# Tuning a minibinder against a bacterial phospholipase A2

The target is phospholipase A2 from Pseudonocardiaceae, a member of an enzyme family that cleaves phospholipids. The site pairs a helical surface rich in aromatic residues with a neighbouring loop.

Target sequence: MTATARFTRRLAGTTAIAASIMLAGGTAQAADIPSVTDQYLYSTSLSSFSQIRNDRPYPTQLDWSSDACSWSPDRPLGYDFTRACHRHDFGYRNYKRQNRFSESARKRIDDKFYSDMKTICAGRWACNSAAWTYYKAVRQFGAS

Starting binder: QLSPVEKARELARELVRIGRANAPVVKKLLVYELYEMQEKKVKDNPEKIKKAKEILEKLLKEVE

Here is the predicted structure of the unmutated complex.
């Protein structure tokens, strides 16, 4: 693979993460899986995360499984938080797998979940109210 | 026919649709809906039901 993944604007959603660095004269590089996890959680837009998730990179080292928002009612007030729930599950499951799932890490993942839901809501107050409620739910019920 | 959770969800949607809801009202209804789902998951475990009720009361106080 080359840096050619950036040849066209039609692939504008493709991130450098999947392409990583390619050094002159280099070979395939080893991934630091905790750093990749954090980049997908905290340095990737929600829309780009969803695109990356479709490709399931590092499939033996990253847990891409999700039961979406199954812990909660389906679409509250008709709003669909599925993409945010996918990233939240990714954070929880991979931090647990990596033995990094402390209470401070959980709080940070939960805060990102709230931010992602608010992005979906785009300023709509009823959606923001549902987002607040789901955030509180993971804060109170998600510690295991 | 409809469970209490389903009824609460339909009430919240109706109140939003007719313009009679505000953020605290919607949050309270959704908190009750979440509690009902948690109660069903824990079924006959009195300690877990008690914890879910304590969390419900805490969340209701945090509304507003």

The binder has 64 residues, so every residue numbered higher belongs to the target. The site's loop spans Ser70 to Leu77, and its helical surface Trp125 to Phe141. Binder helix 2 lies across both, while helix 3 meets Trp132, Lys136, Gln140 and Phe141.

Each variant is compared with its parent, the best design so far. All structures, gains, losses and ties here are computed, not measured.

## Asn22Trp, Lys27Leu, Val31Leu

Predicted binding is far weaker. In the parent, Lys27 rests against target Ser129 and Trp132, while Asn22 and Val31 only graze the site. All three replacements are more hydrophobic, yet the variant cannot be placed reliably.

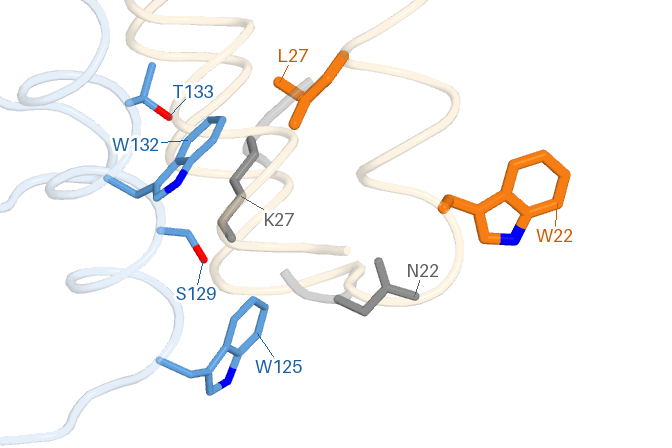
Asn22Trp and Lys27Leu overlaid on the parent's pose, with old side chains gray, new ones orange, and target residues, including Trp125 and Trp132, blue. These views use one predicted model apiece and draw its polar contacts as dashes; a bond that most other predictions lack is treated as absent in the text.

## Ala12Trp, Lys27Tyr, Gln38Phe

This variant ranks far lower and has no dependable pose. Ala12 lies outside the interface, but Gln38 hydrogen-bonds to the backbone of target Trp71. A phenylalanine side chain cannot make that bond, which may contribute.

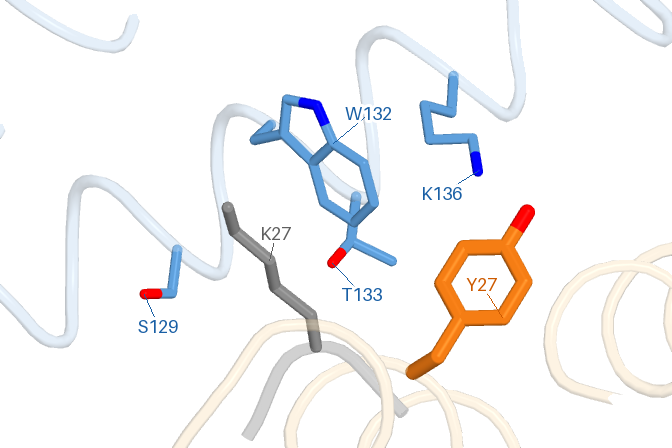
Lys27Tyr beside target Ser129 and Trp132.

## Ala21Ile, Ala23Ser, Lys27Glu

These changes are expected to reduce affinity sharply, and the binding geometry becomes uncertain. Serine adds polarity where Ala23 meets target Trp125, and glutamate reverses the charge beside Trp132. Either might suit its aromatic neighbour poorly.

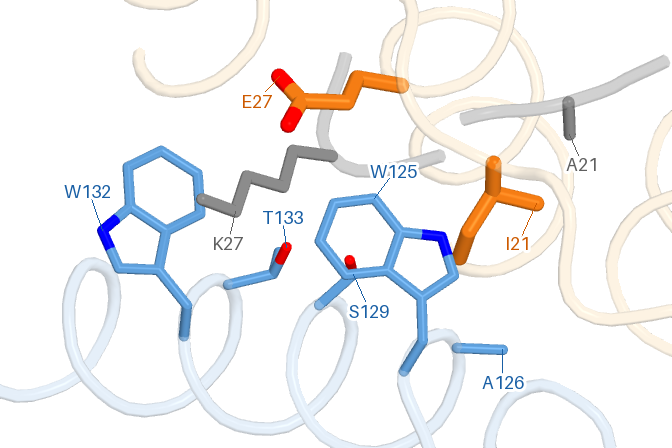
Lys27Glu and Ala21Ile near target Trp132 and Trp125.

## Ala12Lys, Gln38Met, Leu59Glu

The modelled interface deteriorates badly, leaving no trustworthy placement. Methionine gives up the hydrogen-bonding amide of Gln38. Glutamate puts a charge where Leu59 lies against target Lys136 and Gln140, and partly burying it could be costly.

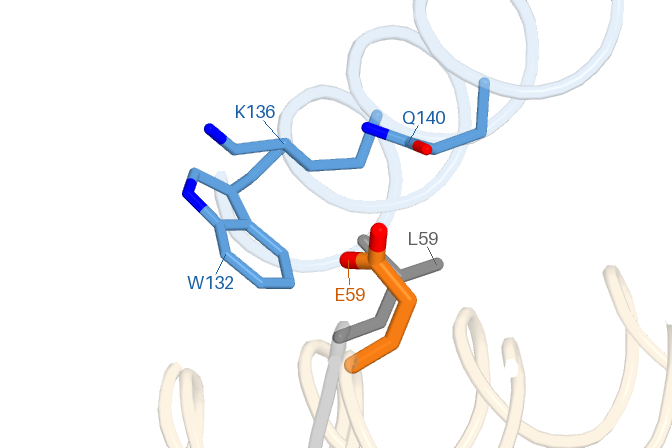
Leu59Glu overlaid on the parent's pose, near target Lys136 and Gln140.

## Ala23Ser, Val26Ala, Leu34Glu

The variant greatly underperforms in silico. In the parent, Val26 bridges target Leu77, Trp125 and Ser129, and Leu34 touches Ser72, Thr133 and Ala137. Shrinking one and charging the other plausibly undermines packing, though no reliable structure shows this.

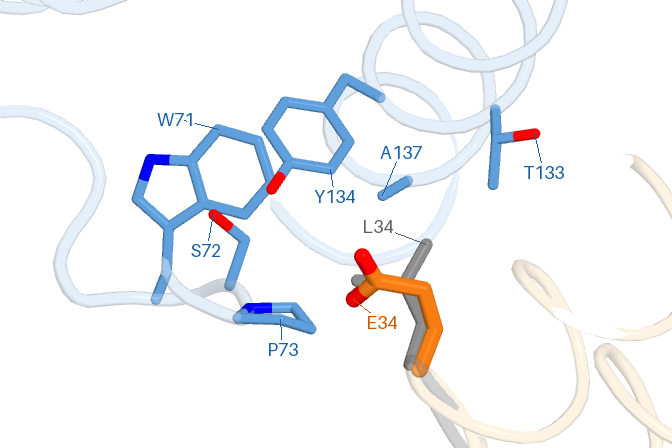
Leu34Glu superimposed on the parent's pose, among target Ser72, Thr133 and Ala137.

## Arg9Glu, Val31Ile, Glu62Ile

Predicted binding is essentially unchanged, so the starting design remains the parent. Ile62 touches target Trp132 and Lys136 but forfeits the salt bridge to the latter, and Ile31 still only brushes Thr133. Meanwhile, Glu9 gains a hydrogen bond to the Leu77 backbone, Val16 reaches Trp125, and Leu34 reaches Tyr134. Gains and losses may cancel.

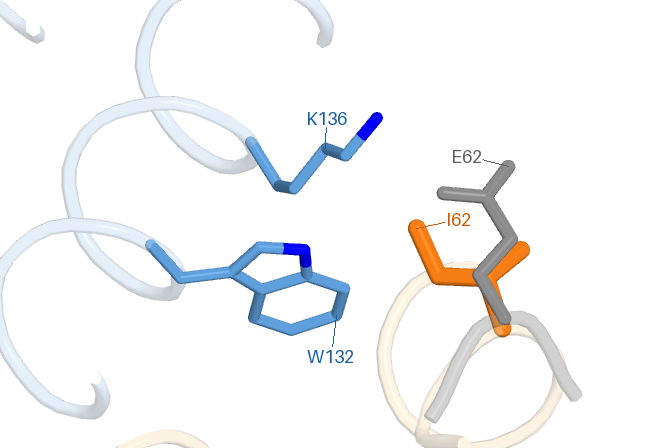
Glu62Ile beside target Trp132 and Lys136.

## Lys27Ile, Val31Ile, Val63Leu

Computed affinity falls steeply, and no clear pose emerges. Val31Ile was also in the preceding neutral variant, so suspicion falls more on replacing Lys27 and Val63, which both contact target Trp132.

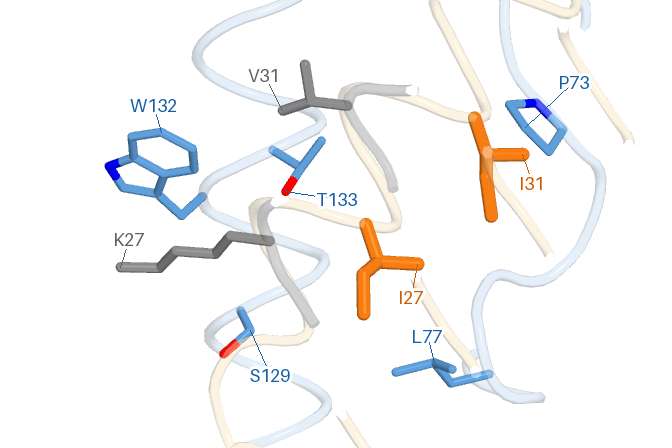
Lys27Ile and Val31Ile overlaid on the parent's pose, near target Trp132 and Thr133.

## Ala23Pro, Leu34Ile, Met37Ile

Predicted binding is far stronger, and all three changes are carried forward. Pro23 keeps the contact with target Trp125 and may stiffen the start of helix 2, where proline is easily accommodated. Ile34 retains Ser72 and Ala137 while trading Thr133 for Tyr134. Ile37 adds Trp71 to methionine's contacts with Ser72 and Pro73.

Compact, branched side chains may fit better where the target's loop meets its helix, and isoleucine has less flexibility to lose on binding than methionine. The individual contributions cannot be separated.

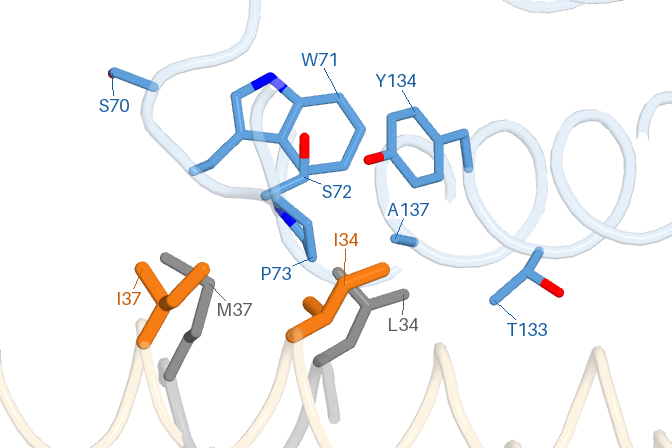
Leu34Ile and Met37Ile near target Trp71, Ser72, Pro73 and Tyr134.

## Ile34Leu, Ile55Val, Glu62Asn

Against the new parent, this variant ranks much lower. Leu34 touches only the target loop, abandoning Tyr134 and Ala137, and Ile37 loses Trp71. Asn62 lacks the Lys136 salt bridge, while Val55 keeps its partners. Since an earlier variant lost that bridge without net cost, side-chain shape at 34 is a plausible factor.

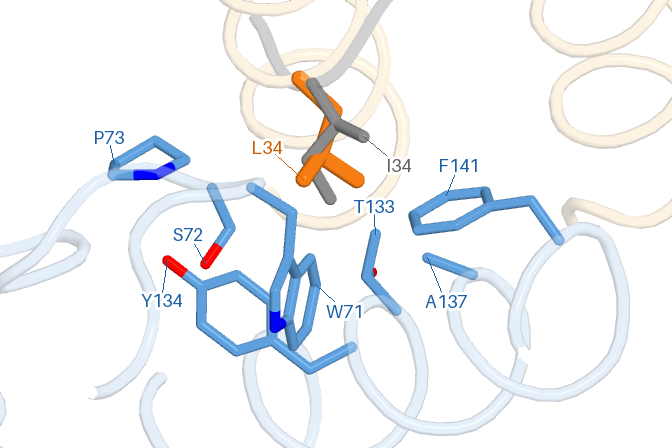
Ile34Leu among target Trp71, Ser72, Tyr134 and Ala137.

## Lys27Arg, Leu59Gly, Glu62Asn

Expected affinity drops heavily, with no convincing pose. Arginine preserves the charge at 27, but the other changes remove packing and a salt bridge at target Lys136. Glycine may also destabilize helix 3.

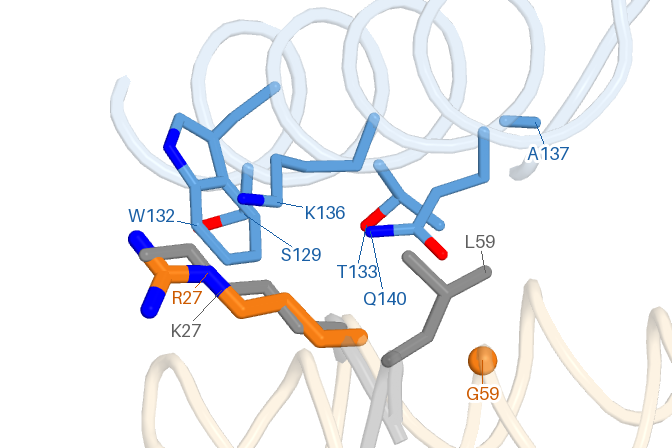
Lys27Arg and Leu59Gly near target Trp132, Lys136 and Gln140.

## Leu11Glu, Lys40Glu, Ala52Val

This variant outperforms the parent in silico and replaces it. The contacts do not explain why: positions 11 and 40 make no lasting contact before or after, and Val52, like alanine, only skims target Phe141.

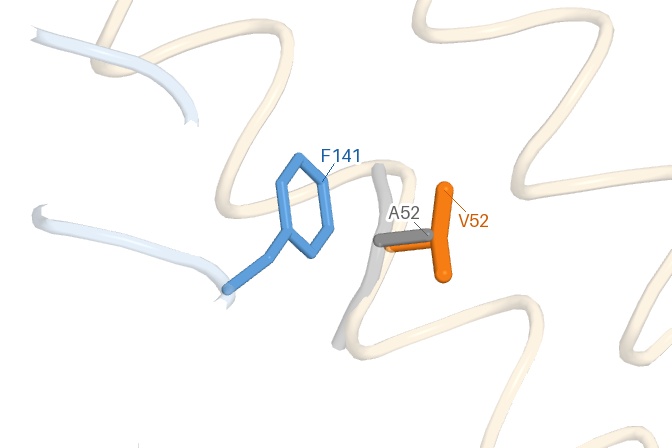
Ala52Val beside target Phe141.

## Asn22Lys, Leu30Lys, Leu59Lys

The modelled interface deteriorates severely, and the binder's placement is unclear. The parent's Leu30 sits among target Pro76, Leu77, Ala130 and Thr133, a largely nonpolar patch unlikely to welcome a charge. Lys59 might also repel Lys136.

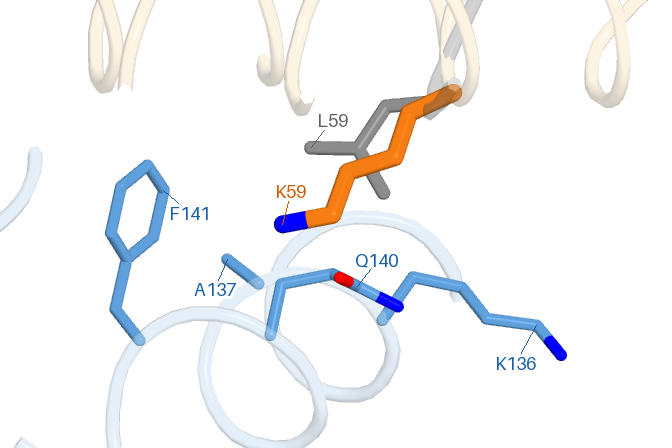
Leu59Lys superimposed on the parent's pose, near target Lys136 and Gln140.

## Pro23Lys, Leu30Phe, Leu59Phe

Predicted binding is much weaker. All three positions keep their partners, and Phe59 adds target Ala137. Elsewhere, Ile34 exchanges Ser72 for Thr133, Val26 loses Leu77, and Gln38 loses its hydrogen bond to Trp71. The larger rings may lever the binder away from the target loop.

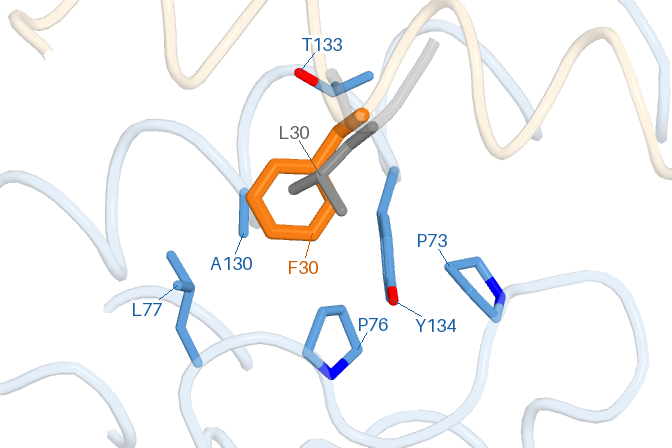
Leu30Phe among target Pro76, Leu77, Ala130 and Thr133.

## Lys27Met, Ile55Asn, Leu59Gln

The combination ranks far lower and yields no reliable complex. Besides replacing Lys27, it puts polar amides where Ile55 and Leu59 cover target Lys136, Gln140 and Phe141, probably eroding the hydrophobic face of helix 3.

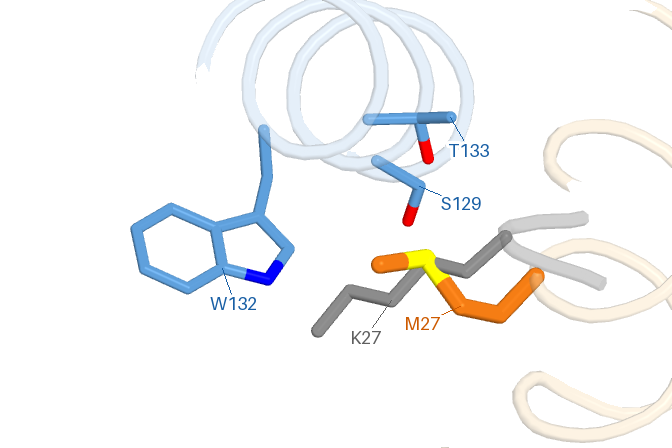
Lys27Met beside target Ser129 and Trp132.

## Ala8Lys, Val31Leu, Lys51Arg

These changes are expected to enhance affinity, and all are kept. Leu31 settles against target Thr133, which the shorter valine scarcely reached, while positions 8 and 51 stay off the interface. The added reach is a likely contributor, though it is not tested alone. Val31Leu also appeared in the first variant, a reminder that a losing combination does not condemn each member.

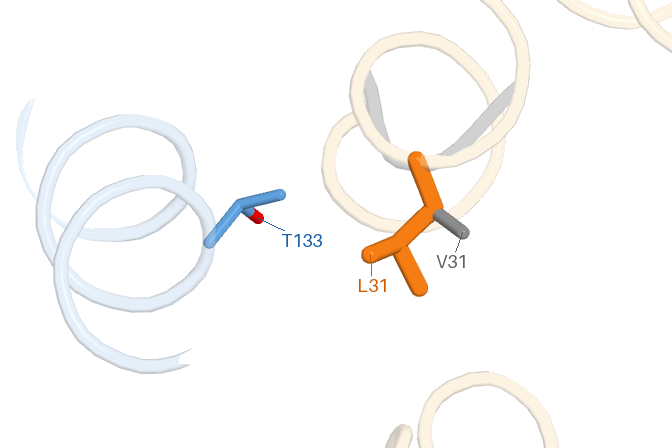
Val31Leu beside target Thr133.

## Val16His, Lys27Leu, Leu30Gln

In silico, this variant falls far behind and has no settled pose. Val16 makes no stable contact in the parent. Likelier causes are the polar glutamine in the patch around target Leu77 and the loss of Lys27 beside Trp132.

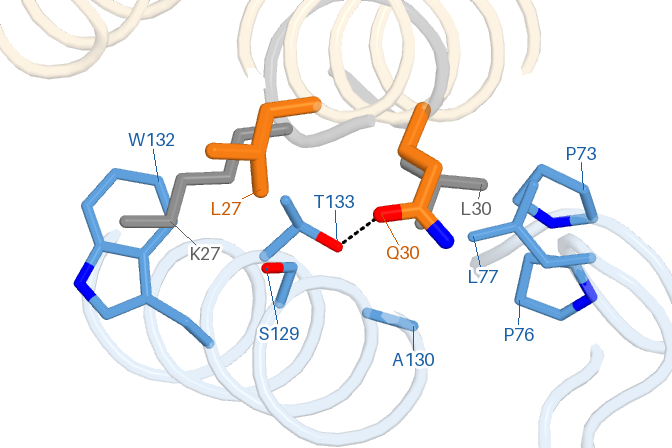
Leu30Gln and Lys27Leu near target Pro76, Leu77 and Trp132.

## Glu33Leu, Lys58Pro, Glu62His

A large loss of affinity is predicted, and the pose is uncertain. Glu33 and Lys58 had touched target Pro73 and Gln140, respectively, and Glu62 had paired with Lys136. Proline inside helix 3 probably disrupts its backbone hydrogen bonds, and histidine cannot supply the negative charge for that pairing.

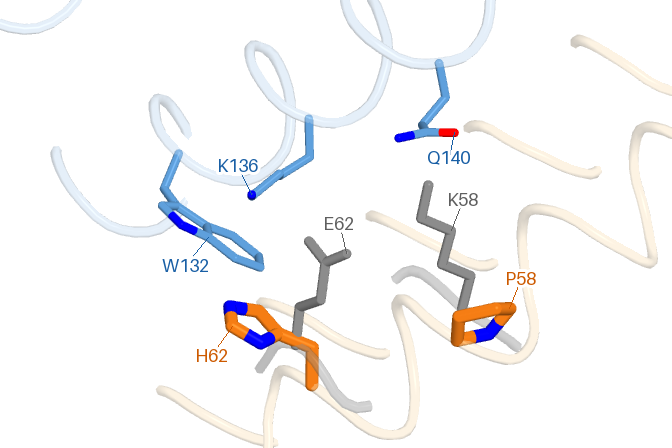
Glu62His and Lys58Pro near target Trp132, Lys136 and Gln140.

## Ala21Trp, Leu30Phe, Ile34Tyr

The modelled interface deteriorates markedly, so the parent stays. Trp21 gains packing against target Leu77, Trp125 and Ala126, and Phe30 keeps leucine's partners. However, Tyr34 trades Ser72 and Tyr134 for Trp71 and Phe141, and Val26 loses Leu77, as in the other Phe30 variant. Extra bulk appears to displace a close fit.

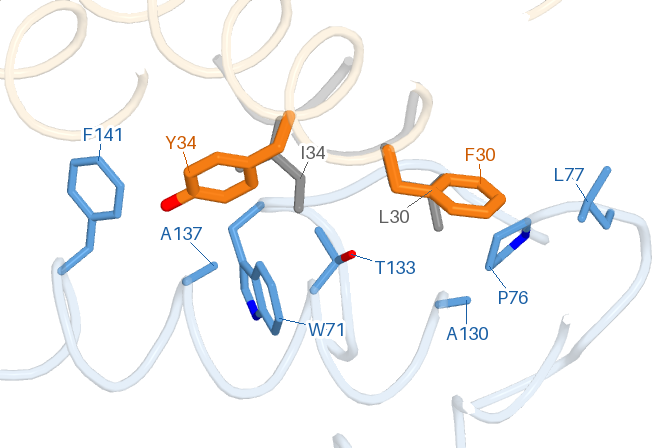
Leu30Phe and Ile34Tyr near target Trp71, Leu77, Ala137 and Phe141.

## The resulting design

The best design overall carries Ala8Lys, Leu11Glu, Ala23Pro, Val31Leu, Leu34Ile, Met37Ile, Lys40Glu, Lys51Arg and Ala52Val. It ranks far above the starting binder, and its interface is predicted with confidence.

Final sequence: QLSPVEKKREEARELVRIGRANPPVVKKLLLYEIYEIQEEKVKDNPEKIKRVKEILEKLLKEVE

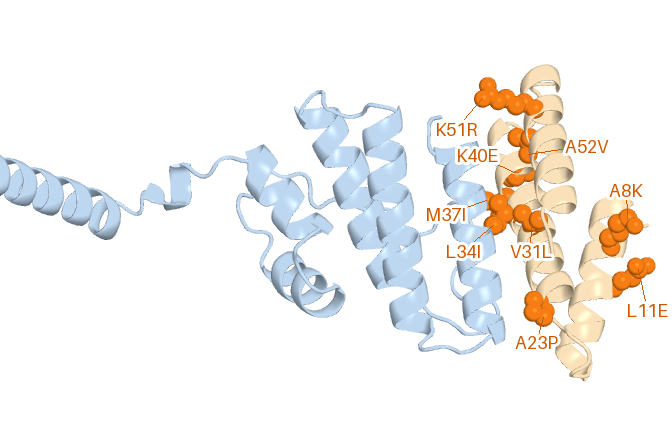
The final complex, with the target pale blue, the binder pale orange, and side chains that differ from the start as orange spheres.

## What this target wants from a binder

The predictions favor a ridge of modestly sized aliphatic side chains on helix 2. Pro23 meets target Trp125, Leu31 meets Thr133, and Ile37 lies along Trp71 to Pro73. Val26, Leu30 and Ile34 each bridge the target's loop and helix. Alongside them, the favored designs keep Lys27 against Trp132 and the Gln38 amide bonded to the Trp71 backbone.

On helix 3, the predictions favor hydrophobic Val52, Ile55 and Leu59 along the target surface from Lys136 to Phe141. Glu62 and the adjacent Val63 cover Trp132, although the salt bridge from Glu62 to Lys136 appears replaceable.

The predictions disfavor charged or polar residues at 30, 34, 55 and 59, aromatic bulk at 30 and 34, and glycine or proline within helix 3. Every variant replacing Lys27 also ranks far lower, even with arginine. Because changes always came in threes, these preferences for single positions remain inferences.